# Side-chain substitutions in a minibinder against TusB

The target was protein TusB from Enterobacterales.

Target sequence: MLYTVSRSPYQDDFNAMLGLISDTDDVLLIQNGVLLGINENRYLIELLRTGAGIYALEADIAARGLIEQISNRVQVIDYKGFVNLTVKHKQNFAW

Starting minibinder: SGVLRRAERLMRRVRKYRREQGDVNADIIIEIVKKLMREVEEFRRRPSEKIKEEIEELMEMLEILFKKLMPPDLTKELKKLIREIRKEL

Predicted structure:
Amino acid sequence: MLYTVSRSPYQDDFNAMLGLISDTDDVLLIQNGVLLGINENRYLIELLRTGAGIYALEADIAARGLIEQISNRVQVIDYKGFVNLTVKHKQNFAW
Amino acid sequence: SGVLRRAERLMRRVRKYRREQGDVNADIIIEIVKKLMREVEEFRRRPSEKIKEEIEELMEMLEILFKKLMPPDLTKELKKLIREIRKEL
Repeated sequence: MLYTVSRSPYQDDFNAMLGLISDTDDVLLIQNGVLLGINENRYLIELLRTGAGIYALEADIAARGLIEQISNRVQVIDYKGFVNLTVKHKQNFAW
Repeated sequence: SGVLRRAERLMRRVRKYRREQGDVNADIIIEIVKKLMREVEEFRRRPSEKIKEEIEELMEMLEILFKKLMPPDLTKELKKLIREIRKEL
């Protein structure tokens, strides 16, 4: 499953999503969801514990001036990387 | 231009789909269509093989994304836009 996360971690039912994620899934952070990928964010720790690949869209990071704040444990991808993730998984879930 | 008007119509329909279905992936699709149109305008101003290749890559990305994420009627509209753009390449 590809999980696309577009919202601030403090405003949604993120914990319910964590319960569904396995190490065969990937998580893509877009829009304000890229805030989950900032260094020292506790939600990032929980995402990493799932064993899923954690990705963030470069365009959204750059638009928010977060290039220096994004964790090195998050893989930054462009639109081609987004396409590759959508093809990799049988199903996509937009959170 | 006719290509530009078709692209704007397509984006309006994708935005309507976004509002009705709540699918945030449609926002990324709209940004890719905007990038495609910027490259088409640059090709018109200053044709080059590099820009042509970028346009072809963006169109391939959109075909994959629409087939995977959008309803068939929007995929048909994308294919119409692509055909019109290819006439200019």

All structures were predicted, and every judgement of binding was computed from them rather than measured.

## The helices facing target Tyr79 and Val83

The first design changed binder lysine 35, in helix 2, and leucine 65, in helix 3, to glutamate, and was predicted to be strongly deleterious. Lys35 had rested on target Tyr79, and Leu65 on target Phe82, Val83 and Thr86. The variant could not be placed reliably, perhaps because a charge suited that largely nonpolar patch poorly. The starting sequence remained the reference, the best design so far and the basis for the next.

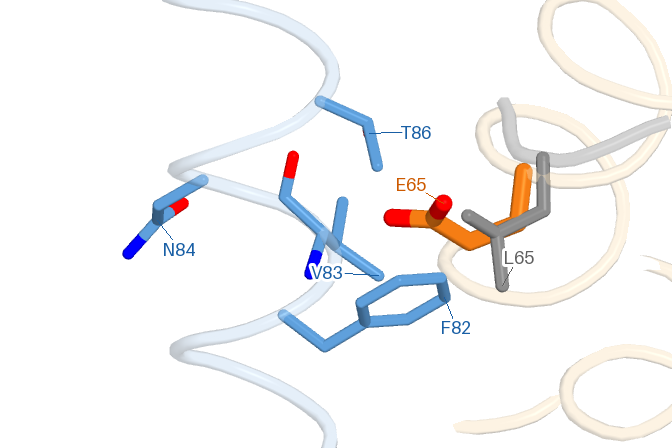
Leucine 65 to glutamate, overlaid on the earlier pose near target Phe82, Val83 and Thr86, with the old side chain gray, the new orange and target residues blue. Dashes in these pictures mark polar contacts in a single prediction; the text counts only contacts that most of the models share.

Swapping binder glutamate 31 to glutamine, in helix 2, was expected to enhance affinity greatly. The glutamate had only grazed target Tyr79, whereas glutamine lay against it and formed a hydrogen bond. A neutral amide probably settled beside the aromatic ring more easily than a carboxylate. This design became the reference.

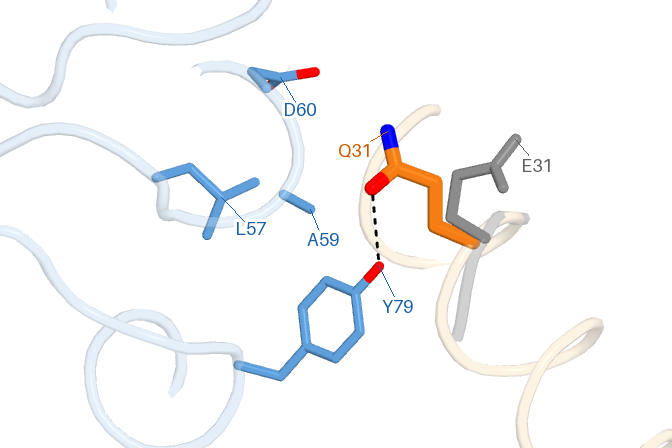
Glutamate 31 to glutamine, with target Leu57, Ala59, Asp60 and Tyr79.

Changing binder glutamine 31 to isoleucine and isoleucine 64 to tryptophan was predicted to be highly deleterious. No dependable complex emerged. Isoleucine could not supply the hydrogen bond to target Tyr79, and tryptophan may have been too bulky where Ile64 had met target Val83, but the effects were not separated.

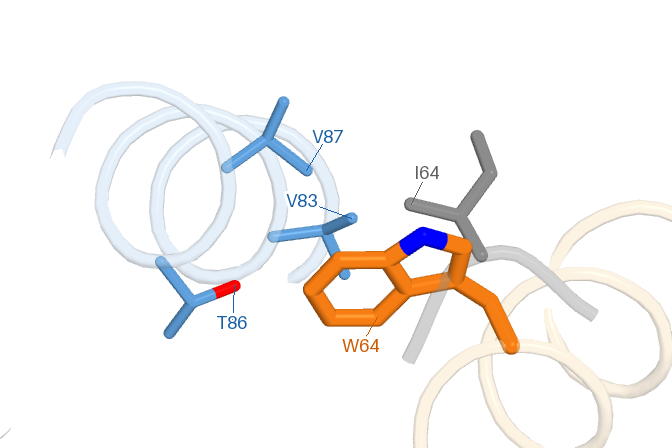
Isoleucine 64 to tryptophan, with target Val83, Thr86 and Val87.

Reduced affinity was expected from swapping binder isoleucine 32 to valine, in helix 2. Both residues touched target Tyr79, and binder Lys68 gained a contact with target Thr86. The shorter valine presumably covered the ring less well.

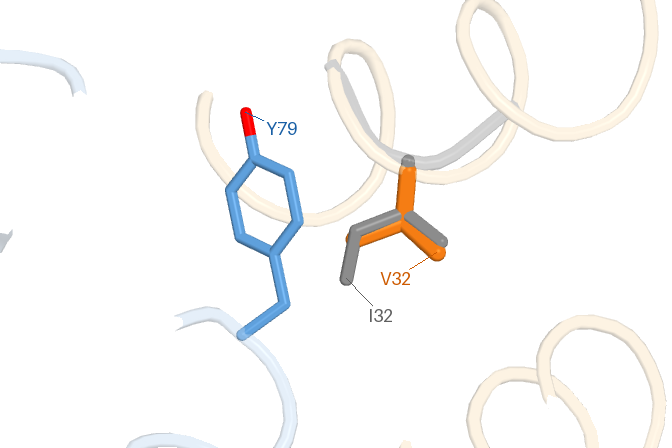
Isoleucine 32 to valine, beside target Tyr79.

A design combining binder valine 24 to proline with isoleucine 32 to methionine was expected to reduce affinity sharply. Val24 had contacted target Thr4, Ser6 and Ile30, while proline met Ser6 and Ala94. Methionine still reached target Tyr79. Lost packing or a disturbance of helix 2 by proline could have contributed.

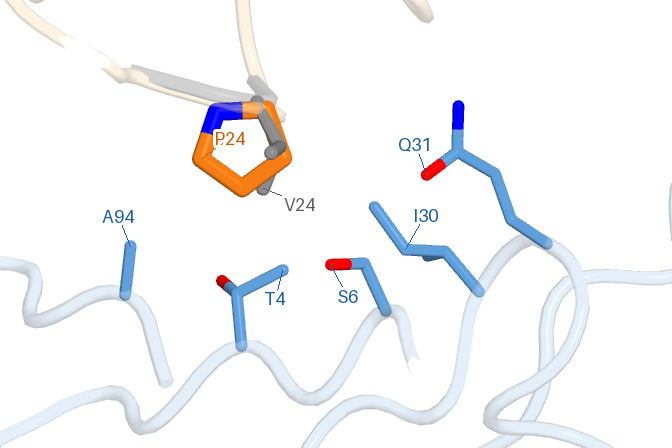
Valine 24 to proline, among target Thr4, Ser6, Ile30 and Ala94.

## Polar contacts and the target strands

Binder aspartate 27 to glutamine, paired with lysine 68 to serine, was predicted to be strongly deleterious. Asp27 in helix 2 had hydrogen-bonded to target Gln31, and Lys68 in helix 3 to the backbone of target Thr86 and His89. The variant had no trustworthy placement. Serine was probably too short to reach that backbone, although either swap could have been responsible.

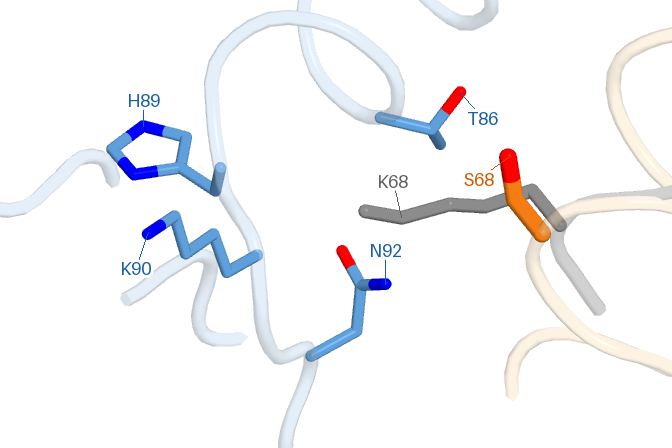
Lysine 68 to serine, with target Thr86, His89 and Lys90.

The swap of binder lysine 50 to glutamate was predicted to be neutral. Neither residue at this helix 3 position made lasting contact with TusB, which likely explained the tolerance of a reversed charge. The reference kept lysine.

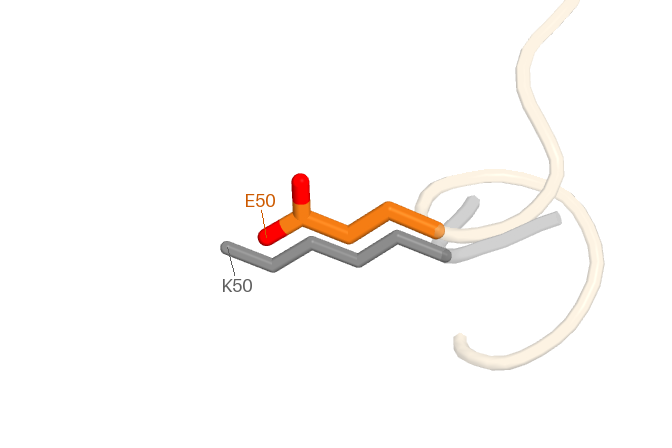
Lysine 50 to glutamate, with no target residue near enough to draw.

Changing binder asparagine 25 to leucine and glutamate 88 to leucine was expected to enhance affinity. In helix 2, Asn25 had hydrogen-bonded to target Thr4 and touched Phe82. Leucine gave up the bond but fitted against target Thr4, Phe82 and Asn92, while binder Val24 lost its contact with Thr4. Position 88, in helix 4, made no persistent target contact in either form. Broader nonpolar packing at 25 was thus a plausible, unisolated cause, and both swaps entered the reference.

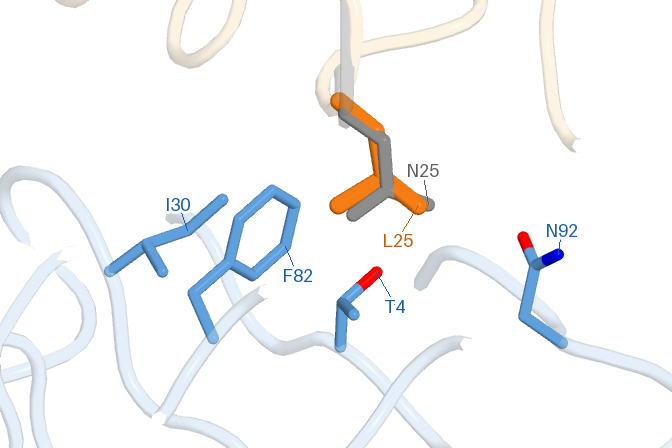
Asparagine 25 to leucine, with target Thr4, Ile30, Phe82 and Asn92.

On its own, binder lysine 68 to tyrosine was expected to reduce affinity greatly. Lysine had leaned on target Thr86 and bonded to the backbone there and at His89; with tyrosine, the binder's position became uncertain. A rigid ring seemed a poor substitute for a flexible chain whose amine could reach several carbonyls.

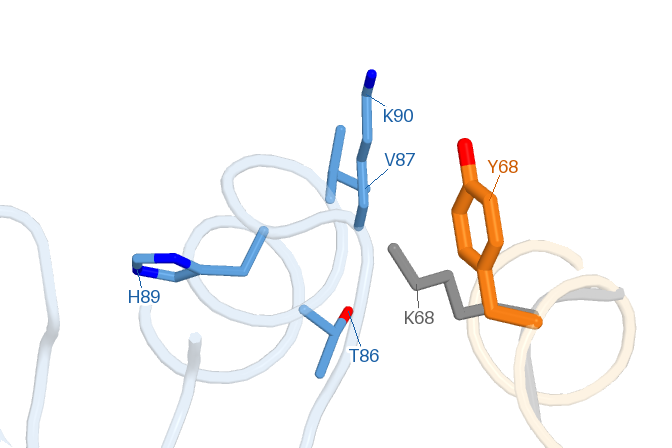
Lysine 68 to tyrosine, overlaid on the earlier pose near target Thr86, His89 and Lys90.

Binder valine 24 to alanine with isoleucine 64 to leucine was predicted to be deleterious. Valine had sat against target Ser6 and Ile30, whereas alanine only skimmed these and Thr4. Leucine preserved the contact with target Val83, but binder Lys68 lost its backbone bond to target Thr86. Thinner packing and a shift near helix 3 were both possible causes.

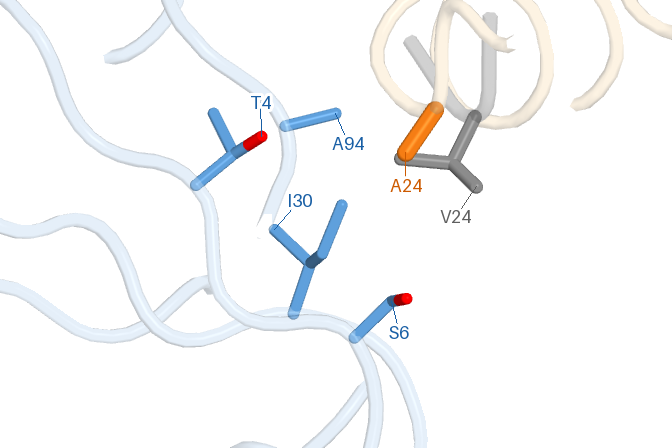
Valine 24 to alanine, with target Thr4, Ser6 and Ile30.

## Around target Tyr79 and Thr86

Lower affinity was expected when binder leucine 25 went to histidine and lysine 35 to isoleucine. Histidine hydrogen-bonded to target Thr4 and touched Thr4 and Phe82, but no longer Asn92. Ile35 still met target Tyr79, yet binder Gln31 lost both its bond and its packing there. These losses apparently outweighed the new bond.

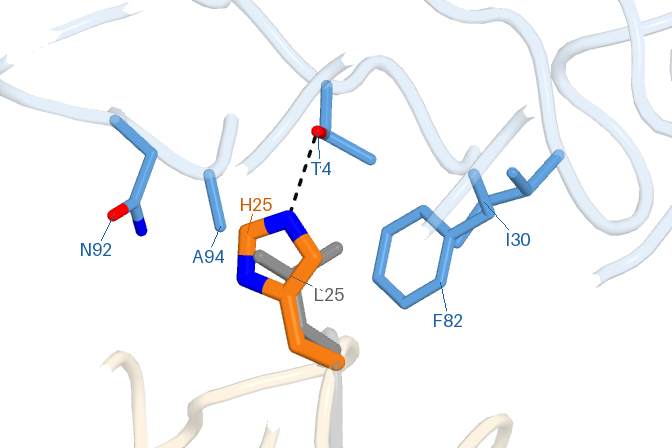
Leucine 25 to histidine, with target Thr4, Phe82 and Asn92.

The single swap of binder lysine 35 to methionine was predicted to be severely deleterious. Methionine also stayed on target Tyr79, and again binder Gln31 lost both interactions with it. The recurrence suggested that Lys35 helped hold the glutamine, one helical turn away, in a way these nonpolar residues did not.

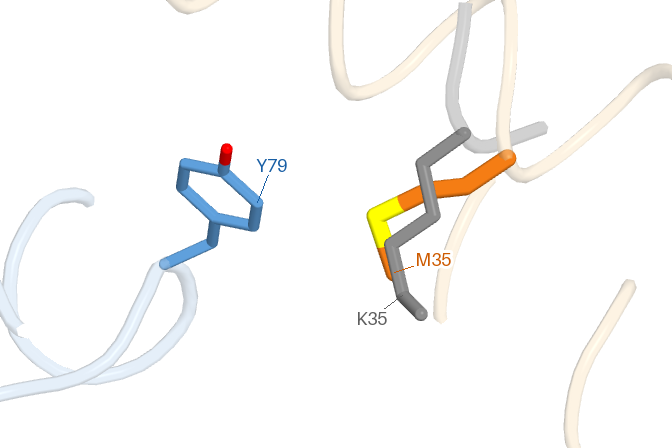
Lysine 35 to methionine, beside target Tyr79.

Combining binder aspartate 27 to asparagine with lysine 68 to tyrosine was expected to reduce affinity steeply. The original residues had bonded to target Gln31 and to the backbone of Thr86 and His89, respectively, and no reliable arrangement was found without them. Since Tyr68 alone had done similar harm, little could be learned about Asn27.

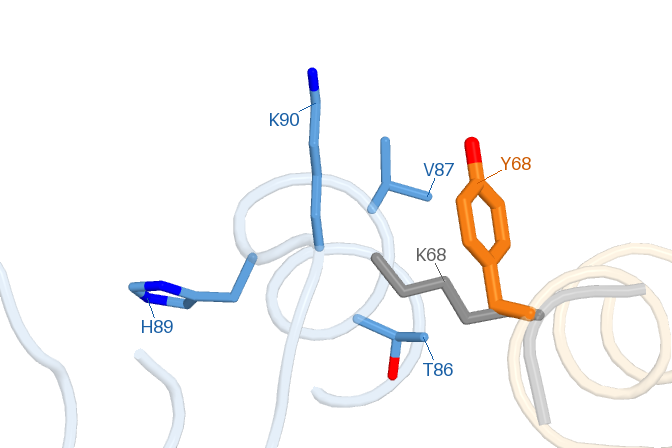
Lysine 68 to tyrosine, with target Thr86, Val87, His89 and Lys90.

Swapping both binder glutamine 31 and leucine 65 to methionine was predicted to be strongly deleterious. The complex could not be modelled with confidence. Methionine lacked the amide that had bonded to target Tyr79, a likely cost, though a poorer fit at 65 against target Phe82, Val83 and Thr86 was not excluded.

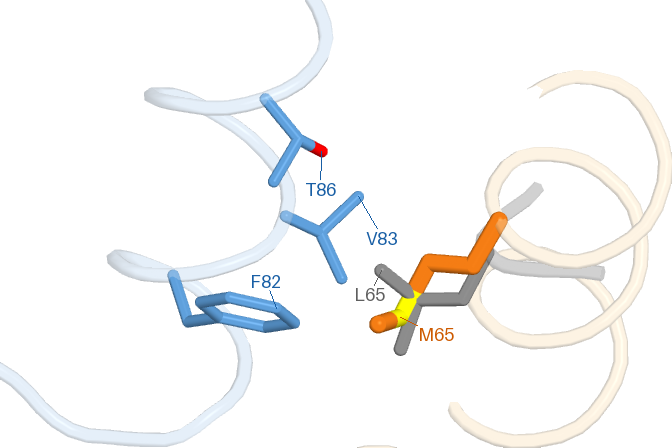
Leucine 65 to methionine, with target Phe82, Val83 and Thr86.

Binder isoleucine 32 to valine, now made in the reference carrying Leu25 and Leu88, was again expected to reduce affinity. Valine remained on target Tyr79, while binder Leu65 lost contact with target Thr86. In both backgrounds, the extra methyl group of isoleucine appeared useful.

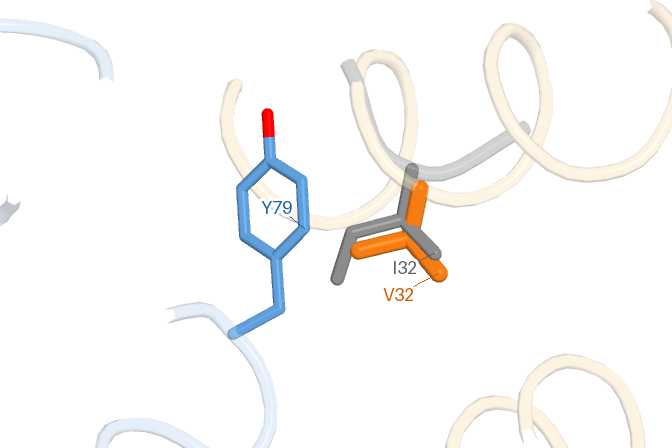
Isoleucine 32 to valine, next to target Tyr79.

## The nonpolar surface around target Ile30 and Phe82

A large reduction in affinity was expected from changing binder lysine 35 and leucine 65 to arginine. Their former contacts, on target Tyr79 and on Phe82, Val83 and Thr86, could not be followed because placement was uncertain. As with glutamate, a charge at 65 may have been costly to bury, but both designs also altered the sensitive position 35.

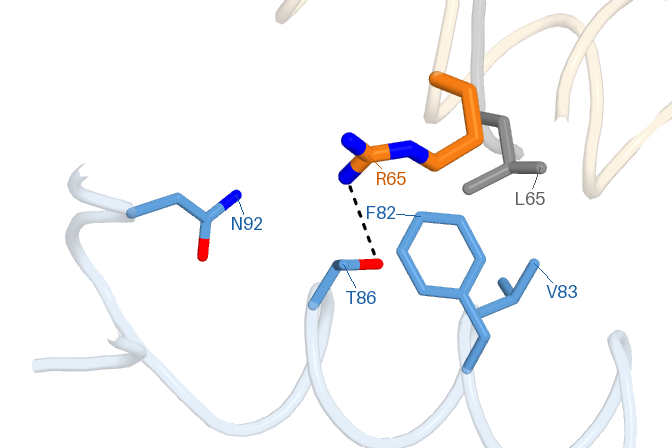
Leucine 65 to arginine, with target Phe82, Val83, Thr86 and Asn92.

Binder valine 24 to leucine, together with isoleucine 64 to tyrosine, was predicted to be highly deleterious. Val24 had fitted against target Ser6 and Ile30, and Ile64 against target Val83. The enlarged pair yielded no convincing complex, possibly through crowding at one or both sites.

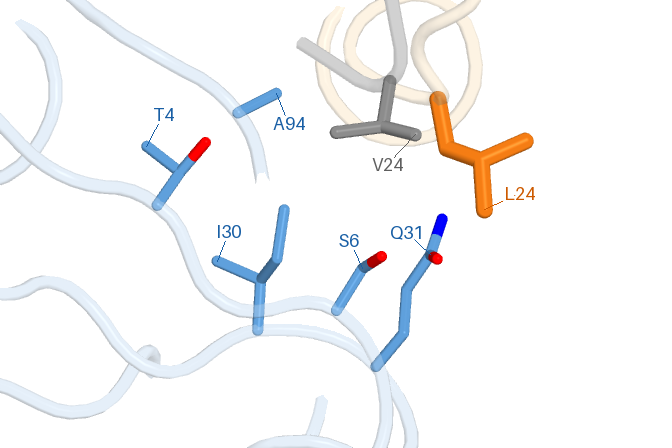
Valine 24 to leucine, overlaid on the earlier pose near target Thr4, Ser6 and Ile30.

The design with binder isoleucine 28 to valine and glutamate 53 to alanine was predicted to be beneficial. In helix 2, valine retained the contacts with target Ile30, Leu57, Tyr79 and Phe82, and binder Val24 regained target Thr4. Position 53, in helix 3, had no stable target contact before or after. The smaller valine may have let helix 2 seat better, but neither swap was tested alone. Both passed into the reference.

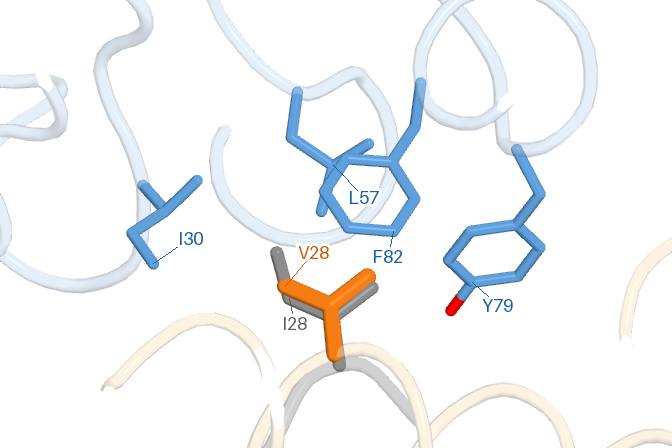
Isoleucine 28 to valine, among target Ile30, Leu57, Tyr79 and Phe82.

Swapping binder leucine 65 to alanine was predicted to be neutral. Leucine had covered target Phe82, Val83 and Thr86, while alanine merely brushed Val83. However, binder Ile32 now reached target Phe82, and binder Lys68 and Leu69 pressed on target Thr86, although Lys68 lost its backbone bond there. Neighbouring residues seemed to compensate, and the reference kept leucine.

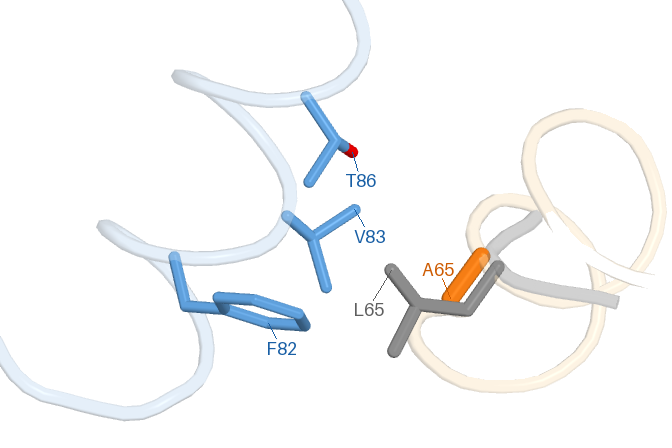
Leucine 65 to alanine, with target Phe82, Val83 and Thr86.

## The interface as a whole

The best design carried asparagine 25 to leucine, isoleucine 28 to valine, glutamate 31 to glutamine, glutamate 53 to alanine and glutamate 88 to leucine. Its interface was modelled confidently, and its predicted affinity far exceeded that of the start.

Final minibinder: SGVLRRAERLMRRVRKYRREQGDVLADVIIQIVKKLMREVEEFRRRPSEKIKAEIEELMEMLEILFKKLMPPDLTKELKKLIREIRKLL

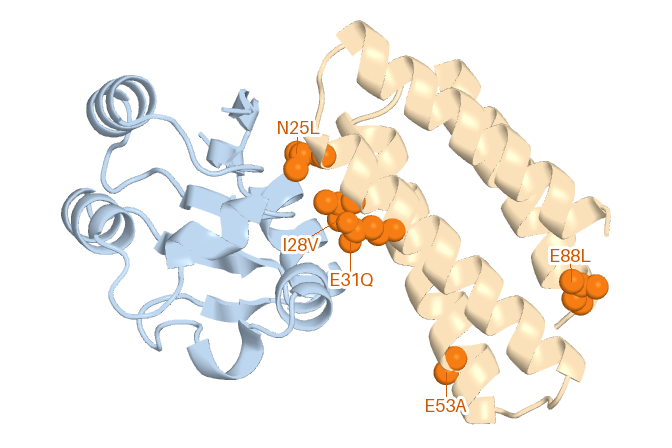
The whole final complex, with the target pale blue, the binder pale orange and side chains that differ from the start as orange spheres.

The predictions favored a binder that surrounded target Tyr79, with a neutral hydrogen-bonding glutamine at 31, isoleucine rather than valine at 32, and lysine at 35. Earlier in helix 2, they favored aliphatic residues of modest size: Val24 and Leu25 against the target strands, and Val28 among target Ile30, Leu57, Tyr79 and Phe82. Binder Asp27 kept its hydrogen bond to target Gln31, though its value was never isolated.

On helix 3, binder Met61, which was never varied, joined Ile64 and Leu65 in nonpolar packing around target Val83, with alanine tolerated at 65. Lys68 supplied a long, flexible donor to the target backbone at Thr86 and His89. The predictions disfavored glutamate at binder position 31, methionine at 35 and tyrosine at 68. On the weaker evidence of paired swaps, they also argued against nonpolar residues at 31, aromatic bulk at 64, charge at 65 and replacing Val24.